Interviewer: The target is a type II toxin-antitoxin system VapC family toxin from Alphaproteobacteria, and the binder is a nanobody. Residues are numbered sequentially along each chain shown.

Target sequence: MMKAPLKGYLLDTVVLVWFINDDPKLSPTVARLIQNTDARVWVSAASAYELSFKYAKGLLPEAEPLVERFKQVKFVYQFEELAISTRAARLAATFERDNTTADPLRNMIAAQAMTEGLVLITVDDCEDLLGLEYLMVGQ

Starting binder sequence: QVQLQESGGGLVQAGGSLRLSCVASGRSVEYDSMVWFRQAPGKERKFVAAIGWQRTNYAESVKGRFTISRDNAKNTVHLQMNSLKPEDTAVYYCHSVRLLSSSEYWGKGTQVTVSS

Predicted starting complex, target first:
């Protein structure tokens, strides 16, 4: 990625959790990109839903900073919230992906990136989603 | 796809200890939150403990008595159960929770019986 994207980056839920917890699975290069970019960095409402839901059930303690202190996290890292438009939701429903990558929230986040012109930072290989610009991480 | 296999259950007297293990195979679970549930006869499954990467969570009923841990090199999670009580009697299930996944993976369970 030689130039900052005009509309910014969208983090998938895994990348967001890795970043907040300083997980070494997220390379220092990508972590610095997220911290230091002049581009906008977006967090999806789909991620907020998944983290809140699983954390409330006690299943995902790693979500604690994002669920309990989201306002502080947003301020520190200057993350912006991305609402789910009906356009993105309708697009997400058209994706035909295999069972190992088929997930409504995963598809939703990819569709948001496509409809908003964002570069998705993701742990997934999204080669099957034509028109999506993405950076695959965690390899 | 992941398969989960629990072990370490058995019969123990109240006040005793057991150590449960859950070995995952088929893929690495290092990206997963690993969870123990338990189910007493005729009851719904109840949350016991969860471990992510650096964080844990415990049901109030087991805090201070149970410790969850993981060994990613062996793709294994453990539940150390101390000061066991008859109400801890249940089948204990290992569960893998992965972000951005609709798939849920459960072990077949291991019986823990605590006699008074």
């Amino acid at each position: 990625m030689m130039k900052a994207p005009l509309k910014g980056y969208l983090l998938d839920t895994v990348v967001l959790v890795w970043f907040i917890n300083d997980d070494p699975k997220l390379s220092p290069t990508v972590a610095r990109l997220i911290q230091n970019t002049d581009a906008r960095v977006w967090v999806s409402a789909a991620s907020a839903y998944e983290l809140s839901f699983k954390y409330a059930k006690g299943l995902l303690p790693e979500a604690e900073p994002l669920v309990e202190r989201f306002k502080q996290v947003k301020f520190v890292y200057q993350f912006e919230e991305l609402a789910i438009s009906t356009r993105a939701a309708r697009l997400a429903a058209t994706f035909e992906r295999d069972n190992t990558t088929a997930d409504p929230l995963r598809n939703m986040i990819a569709a948001q990136a496509m409809t908003e012109g964002l570069v998705l930072i993701t742990v997934d290989d999204c080669e099957d989603l034509l028109g999506l610009e993405y950076l695959m991480v965690g390899q | 796809q992941v398969q989960l296999q629990e072990s370490g259950g058995g019969l123990v007297q109240a006040g005793g200890s057991l150590r449960l293990s859950c070995v995952a195979s088929g893929r690495s679970v290092e990206y997963d939150s690993m969870v123990w549930f338990r189910q007493a006869p005729g009851k719904e499954r109840k949350f016991v403990a969860a471990i992510g990467w650096q964080r844990t969570n415990y049901a109030e009923s087991v805090k201070g008595r149970f410790t969850i841990s993981r060994d990613n090199a062996k793709n294994t999670v453990h539940l150390q159960m101390n000061s066991l009580k008859p109400e801890d009697t249940a089948v204990y299930y290992c569960h893998s929770v992965r972000l951005l996944s609709s798939s849920e993976y459960w072990g077949k369970g291991t019986q823990v019986t605590v006699s008074s």

Designer: The structures and the verdicts on binding are all computed, from a model's judgement of the interface; nothing here is measured.

Interviewer: The first step is Y31L + W53R + L100F, one edit in each CDR. What happens?

Designer: The trio is predicted to strengthen binding, so it becomes the current lead. In CDR2, W53 packs against the target's V17 and E62. R53 instead packs on D23 and K25 and forms a salt bridge with D23, while its backbone still hydrogen-bonds to E62. In CDR3, F100 keeps L100's packing and adds I109, but loses a backbone hydrogen bond to R106. In CDR1, L31 keeps K25 and loses W18. A positive charge facing D23 may help, but the edits arrive together, so none can take the credit.

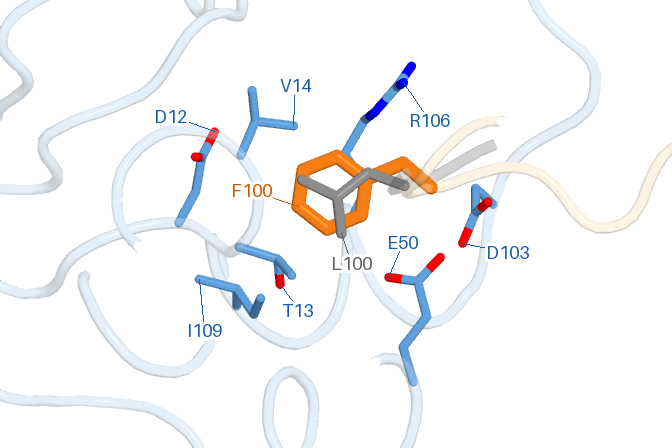
L100F in close-up, with the old side chain gray, the new one orange and the target's residues, including D12, V14, E50, R106 and I109, in blue. Throughout, dashed lines are the polar contacts of just the one model drawn; a bond that most other predictions lack is treated as absent in the text.

Interviewer: Next comes R55I + F100I + S101K, one edit in CDR2 and two in CDR3.

Designer: It ranks far lower, and the current lead stays. R55 has a lot to lose: a hydrogen bond to the target's N21, salt bridges with E62 and E64, and packing on P61, E62 and P65. Isoleucine has no charge to offer those acids, which may be part of the problem. The model can't place the new side chains reliably, though, and the step doesn't separate the three edits.

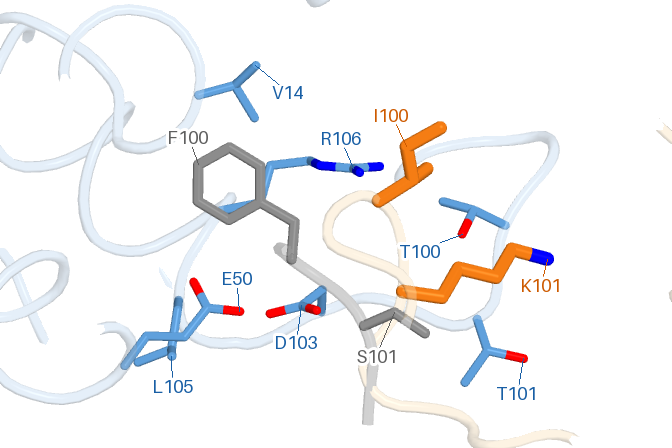
F100I and S101K laid onto the earlier design's pose, near the target's V14, E50, D103 and R106.

Interviewer: What about S101Y alone, in CDR3?

Designer: This one is predicted to weaken binding, though not drastically, so it is not carried forward. In the current lead, the backbone of S101 hydrogen-bonds to the target's K54 and D103. Y101 keeps only the K54 bond. Its neighbor F100 picks up a backbone bond with D103 but no longer packs on L105. Tyrosine is much larger than serine, and that bulk may unsettle the neighboring contacts.

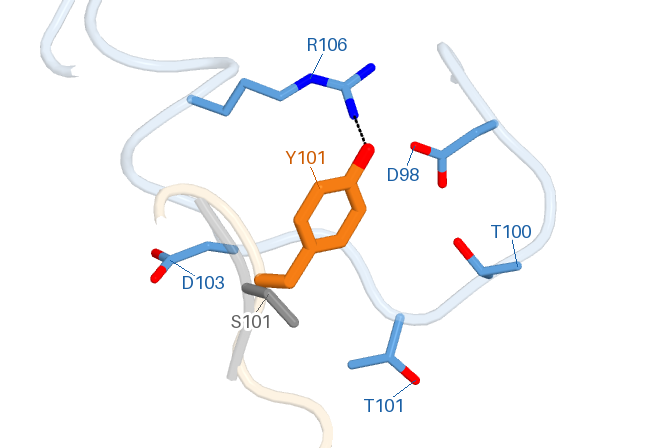
S101Y in close-up, with the target's T100, T101, D103 and R106.

Interviewer: Then F100R, also in CDR3 and also alone.

Designer: R100 ranks higher and becomes the current lead. F100 packs across D12, T13, V14, L105, R106 and I109 on the target. R100 gives up much of that greasy contact but forms salt bridges with D12 and D124, still packs on V14 and R106, and keeps the backbone hydrogen bond to E50. There are costs: it sits near the like-charged R106, and binder R55 loses its salt bridge with E62, though not the one with E64. The likely gain is a positive charge between two acids.

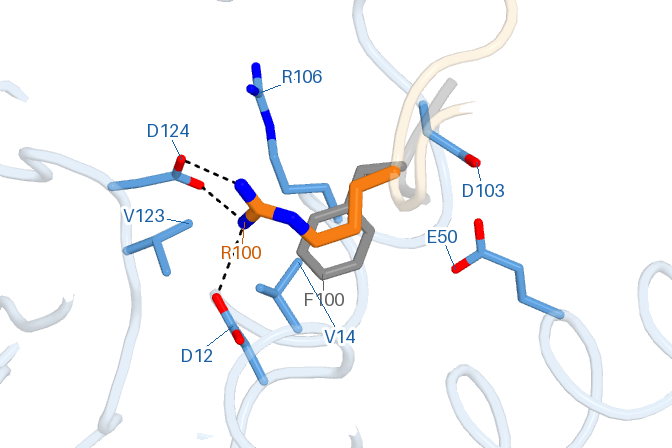
F100R in close-up, with the target's D12, V14, E50, R106 and D124.

Interviewer: Now G52Y + S101T + S102L, the first in CDR2 and the others in CDR3.

Designer: Binding is predicted to weaken greatly, and the current lead stays. The old residues make only light contact: G52 with the target's P61 and E62, and the two serines with the stretch around T101 to D103, S101 also grazing K54. All three replacements are larger, so crowding is a fair guess. No trustworthy placement of them exists to confirm it, or to say which edit matters most.

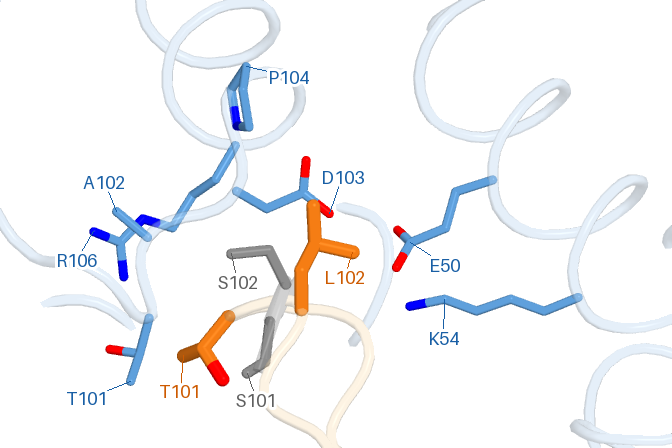
S101T and S102L laid onto the earlier design's pose, near the target's K54, T101, A102 and D103.

Interviewer: A50G trims a single CDR2 side chain. How does it do?

Designer: It ranks far lower, so A50 stays. Alanine packs on the target's P61, and glycine, with no side chain beyond hydrogen, only grazes it. Losing that small nonpolar contact may contribute, but it seems too slight to explain so large a drop.

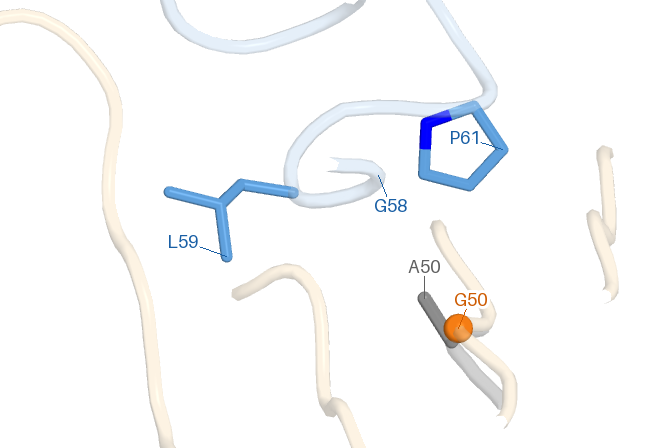
A50G in close-up, with the target's G58, L59 and P61.

Interviewer: And V35L + R53H + R55H, one edit in CDR1 and two in CDR2?

Designer: The combination is predicted to weaken binding severely, and it is dropped. V35 packs on the target's L59, R53 pairs with D23, and R55 pairs with E64 and hydrogen-bonds to N21. Histidine is usually uncharged near neutral pH, so both salt bridges could suffer. With no dependable pose for the variant, the share owed to each edit stays open.

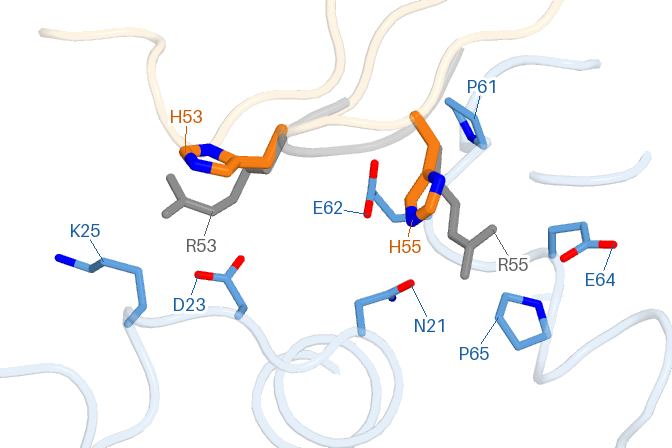
R53H and R55H laid onto the earlier design's pose, near the target's N21, D23, E62 and E64.

Interviewer: The next step is L31F + S33L + Y105F, two edits in CDR1 and one in CDR3.

Designer: That ranks far lower, leaving the current lead in place. S33 is the one with a specific job: its side chain hydrogen-bonds to the backbone of the target's L59, which leucine cannot do. L31 has only slight contact with W18 and K25, and Y105 with T101. Losing the serine's bond is a plausible factor, but it can't be isolated here.

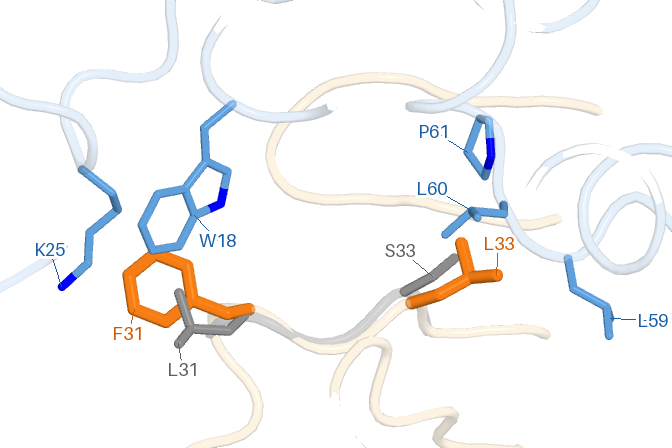
L31F and S33L laid onto the earlier design's pose, near the target's W18, K25, L59 and L60.

Interviewer: What does N57S do, at the end of CDR2?

Designer: It makes almost no difference to predicted binding, and N57 is kept. The asparagine side chain hydrogen-bonds to the backbone of the target's G58. S57 loses that bond and merely brushes G58 and P61. The bond may therefore contribute little, and a small polar side chain appears acceptable here.

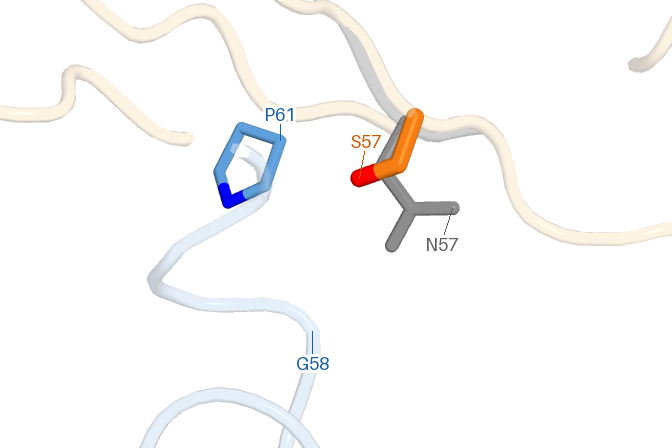
N57S in close-up, with the target's G58 and P61.

Interviewer: S33D returns to CDR1, this time as a single edit.

Designer: It is predicted to weaken binding sharply, so S33 stays. This serine's side chain holds the hydrogen bond to the backbone of L59. Aspartate is still polar, but it is larger and negatively charged, and the added charge may be poorly tolerated. The model offers no firm placement for D33, so its contacts can't settle the point.

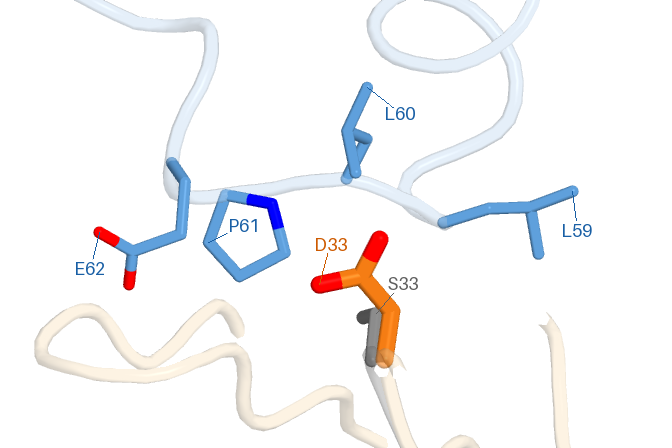
S33D laid onto the earlier design's pose, near the target's L59, L60, P61 and E62.

Interviewer: Then N57P + R100M + S101N, one edit in CDR2 and two in CDR3?

Designer: Far lower again, and none of the three is carried forward. M100 has no charge, so it cannot replace R100's salt bridges with the target's D12 and D124. Proline at 57 also cannot supply the side-chain hydrogen bond to G58, though N57S suggests that loss alone matters little. The lost charge is the likelier contributor, but the edits are not separated.

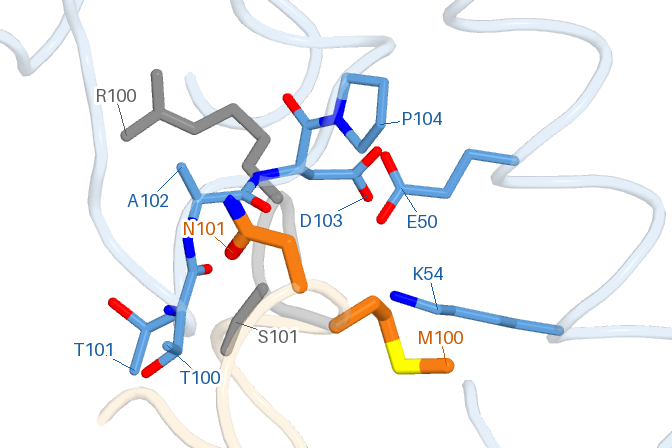
R100M and S101N laid onto the earlier design's pose, near the target's E50, K54, T101 and D103.

Interviewer: How about L31A + R55S + S101N, with one edit in each CDR?

Designer: Predicted binding weakens greatly, and the current lead holds. R55 has by far the most contacts of the three, including its salt bridge with the target's E64 and packing on P61, E62 and P65. Serine is short and neutral, so it can neither reach as far nor pair with the acid. That makes R55S the prime suspect, not a proven cause.

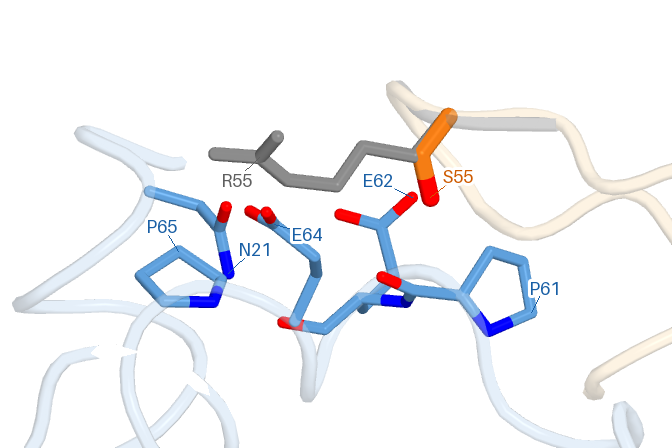
R55S laid onto the earlier design's pose, near the target's N21, P61, E62 and E64.

Interviewer: L31F + G52L + R53I puts one edit in CDR1 and two in CDR2.

Designer: This variant ranks far lower and is set aside. R53 packs on the target's D23 and K25 and forms a salt bridge with D23; isoleucine can't make that charged pairing. G52 lies close to P61 and E62, where leucine adds bulk. Either change could hurt, and the uncertain pose doesn't help choose between them.

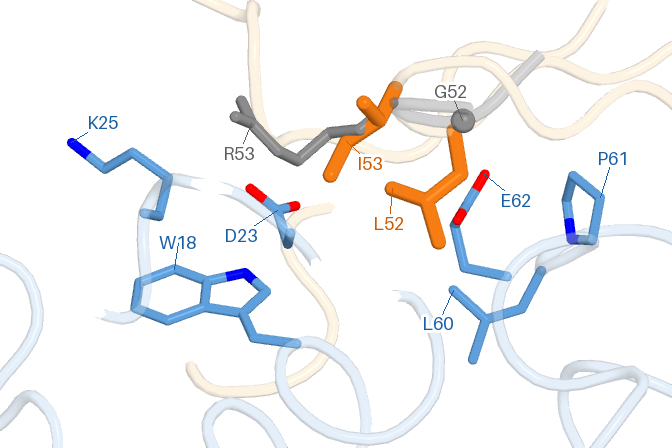
G52L and R53I laid onto the earlier design's pose, near the target's D23, K25, P61 and E62.

Interviewer: R55W tests that CDR2 arginine by itself. What is the result?

Designer: Tryptophan is predicted to weaken binding greatly, so R55 remains. Here a single edit carries the whole effect. Tryptophan offers a large aromatic surface but no positive charge for the target's E64, which may be why it fails to compensate.

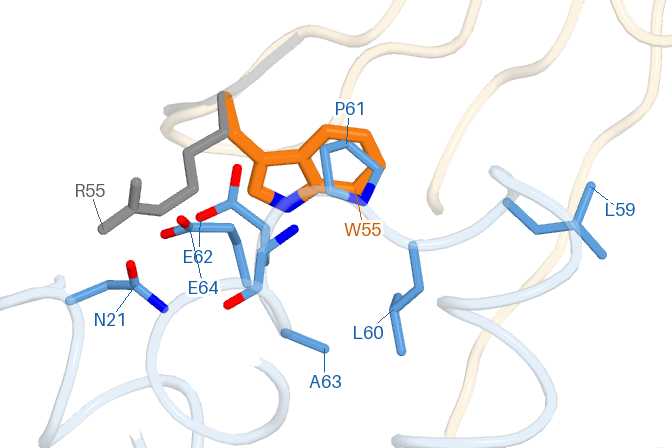
R55W laid onto the earlier design's pose, near the target's N21, P61, E62 and E64.

Interviewer: And R55F, a smaller aromatic in the same place?

Designer: It also ranks far lower, and the arginine is kept. Phenylalanine is nonpolar, so it can replace neither the salt bridge with E64 nor the side-chain hydrogen bond to N21. A smaller ring does not rescue the position.

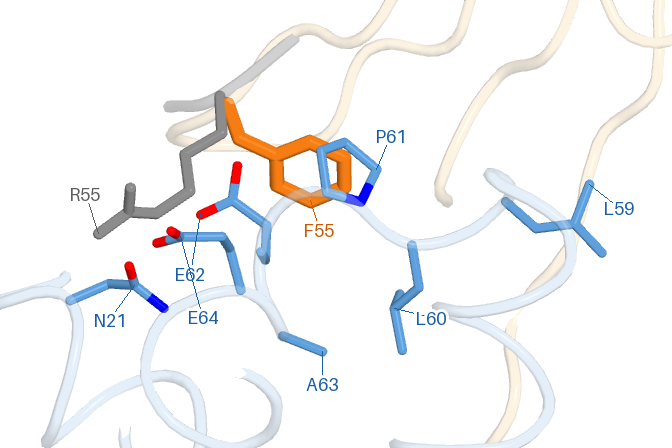
R55F laid onto the earlier design's pose, near the target's N21, P61, E62 and E64.

Interviewer: I51Y is another single CDR2 edit.

Designer: Predicted binding drops heavily, and I51 stays. The isoleucine only skims the target's P61, so lost contact is a poor explanation. Tyrosine is bulkier and more polar and may not fit where isoleucine does, but the contacts don't show it.

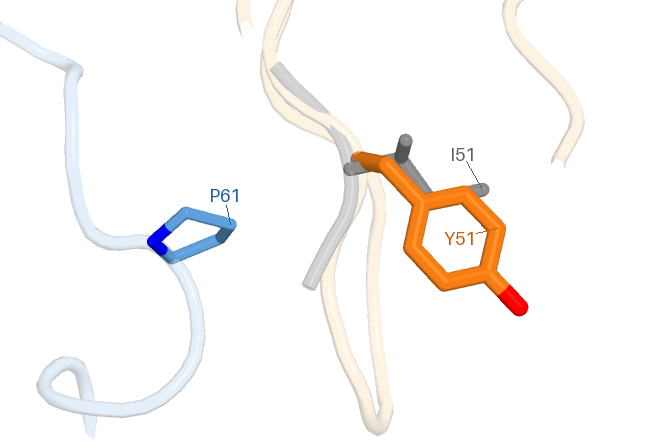
I51Y laid onto the earlier design's pose, near the target's P61.

Interviewer: A50L + T56I + N57F changes three CDR2 residues at once.

Designer: It ranks far lower, and the current lead is unchanged. A50 packs on the target's P61, T56 lightly touches the same proline, and N57 hydrogen-bonds to the backbone of G58. Leucine and phenylalanine are much larger than the residues they replace, so crowding is plausible. Which edit does the damage can't be told.

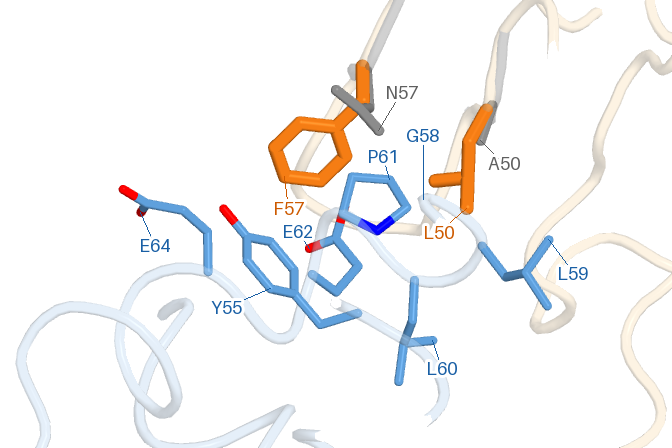
A50L and N57F laid onto the earlier design's pose, near the target's G58, L59, P61 and E62.

Interviewer: What of V35L in CDR1, now on its own?

Designer: Even alone, it is predicted to weaken binding greatly, so V35 is retained. Valine packs on the target's L59. Leucine is also nonpolar but slightly larger, so size may matter more than greasiness here. Without a reliable pose, that remains a guess.

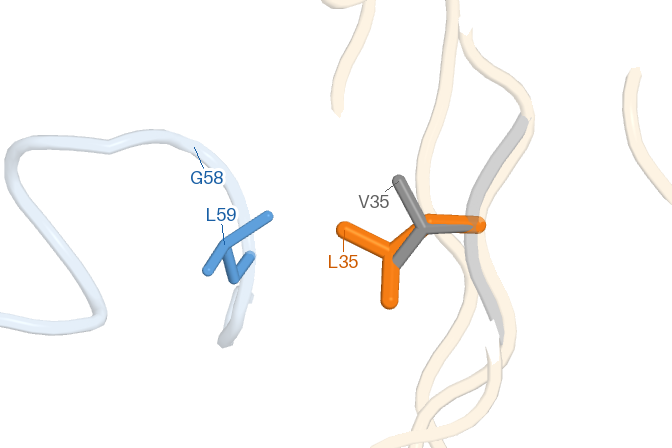
V35L laid onto the earlier design's pose, near the target's G58 and L59.

Interviewer: Which design finishes on top?

Designer: The one that carries L31, R53 and R100. It ranks far higher than the starting design, with moderate confidence in its predicted interface.

Final binder sequence: QVQLQESGGGLVQAGGSLRLSCVASGRSVELDSMVWFRQAPGKERKFVAAIGRQRTNYAESVKGRFTISRDNAKNTVHLQMNSLKPEDTAVYYCHSVRLRSSSEYWGKGTQVTVSS

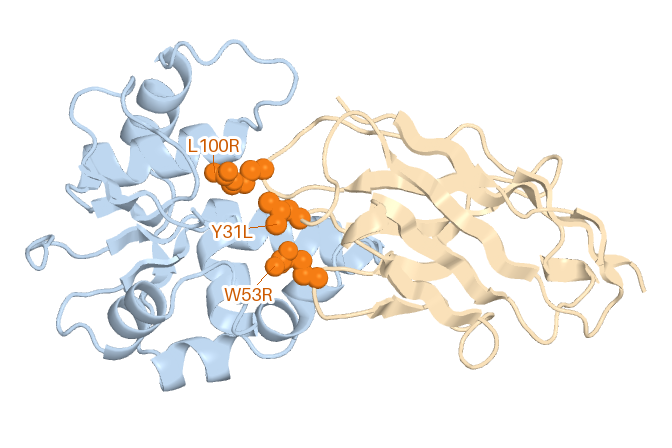
The whole final complex, with the target pale blue, the binder pale orange and the side chains that differ from the start shown as orange spheres.

Interviewer: So what does this target want from a binder?

Designer: The predictions favor positive charge against its acidic patches. R55 is the firmest case: it faces E64, N21 and P61, and no replacement tried there holds up, including two aromatics tested alone. At 100, arginine between D12 and D124 outranks phenylalanine in a direct swap. R53 opposite D23 looks useful, but every edit there comes with others, so that lesson is softer.

Around L59 and P61, the predictions favor small, well-fitted side chains: serine at 33, valine at 35 and alanine at 50. S33D, V35L and A50G each fail alone, so even modest changes are risky. I51 is best left alone too, though its contacts don't say why. At 57, asparagine and serine are about equal.

What to avoid is trading the arginines for neutral side chains, putting a negative charge at 33, or placing tyrosine at 101. Added bulk at G52 is also suspect, but it is only seen alongside other edits. L99 packs into a pocket formed by T13, V14, V17, E50 and L60; it is never varied, so keeping a nonpolar side chain there is a sensible default, not a tested rule.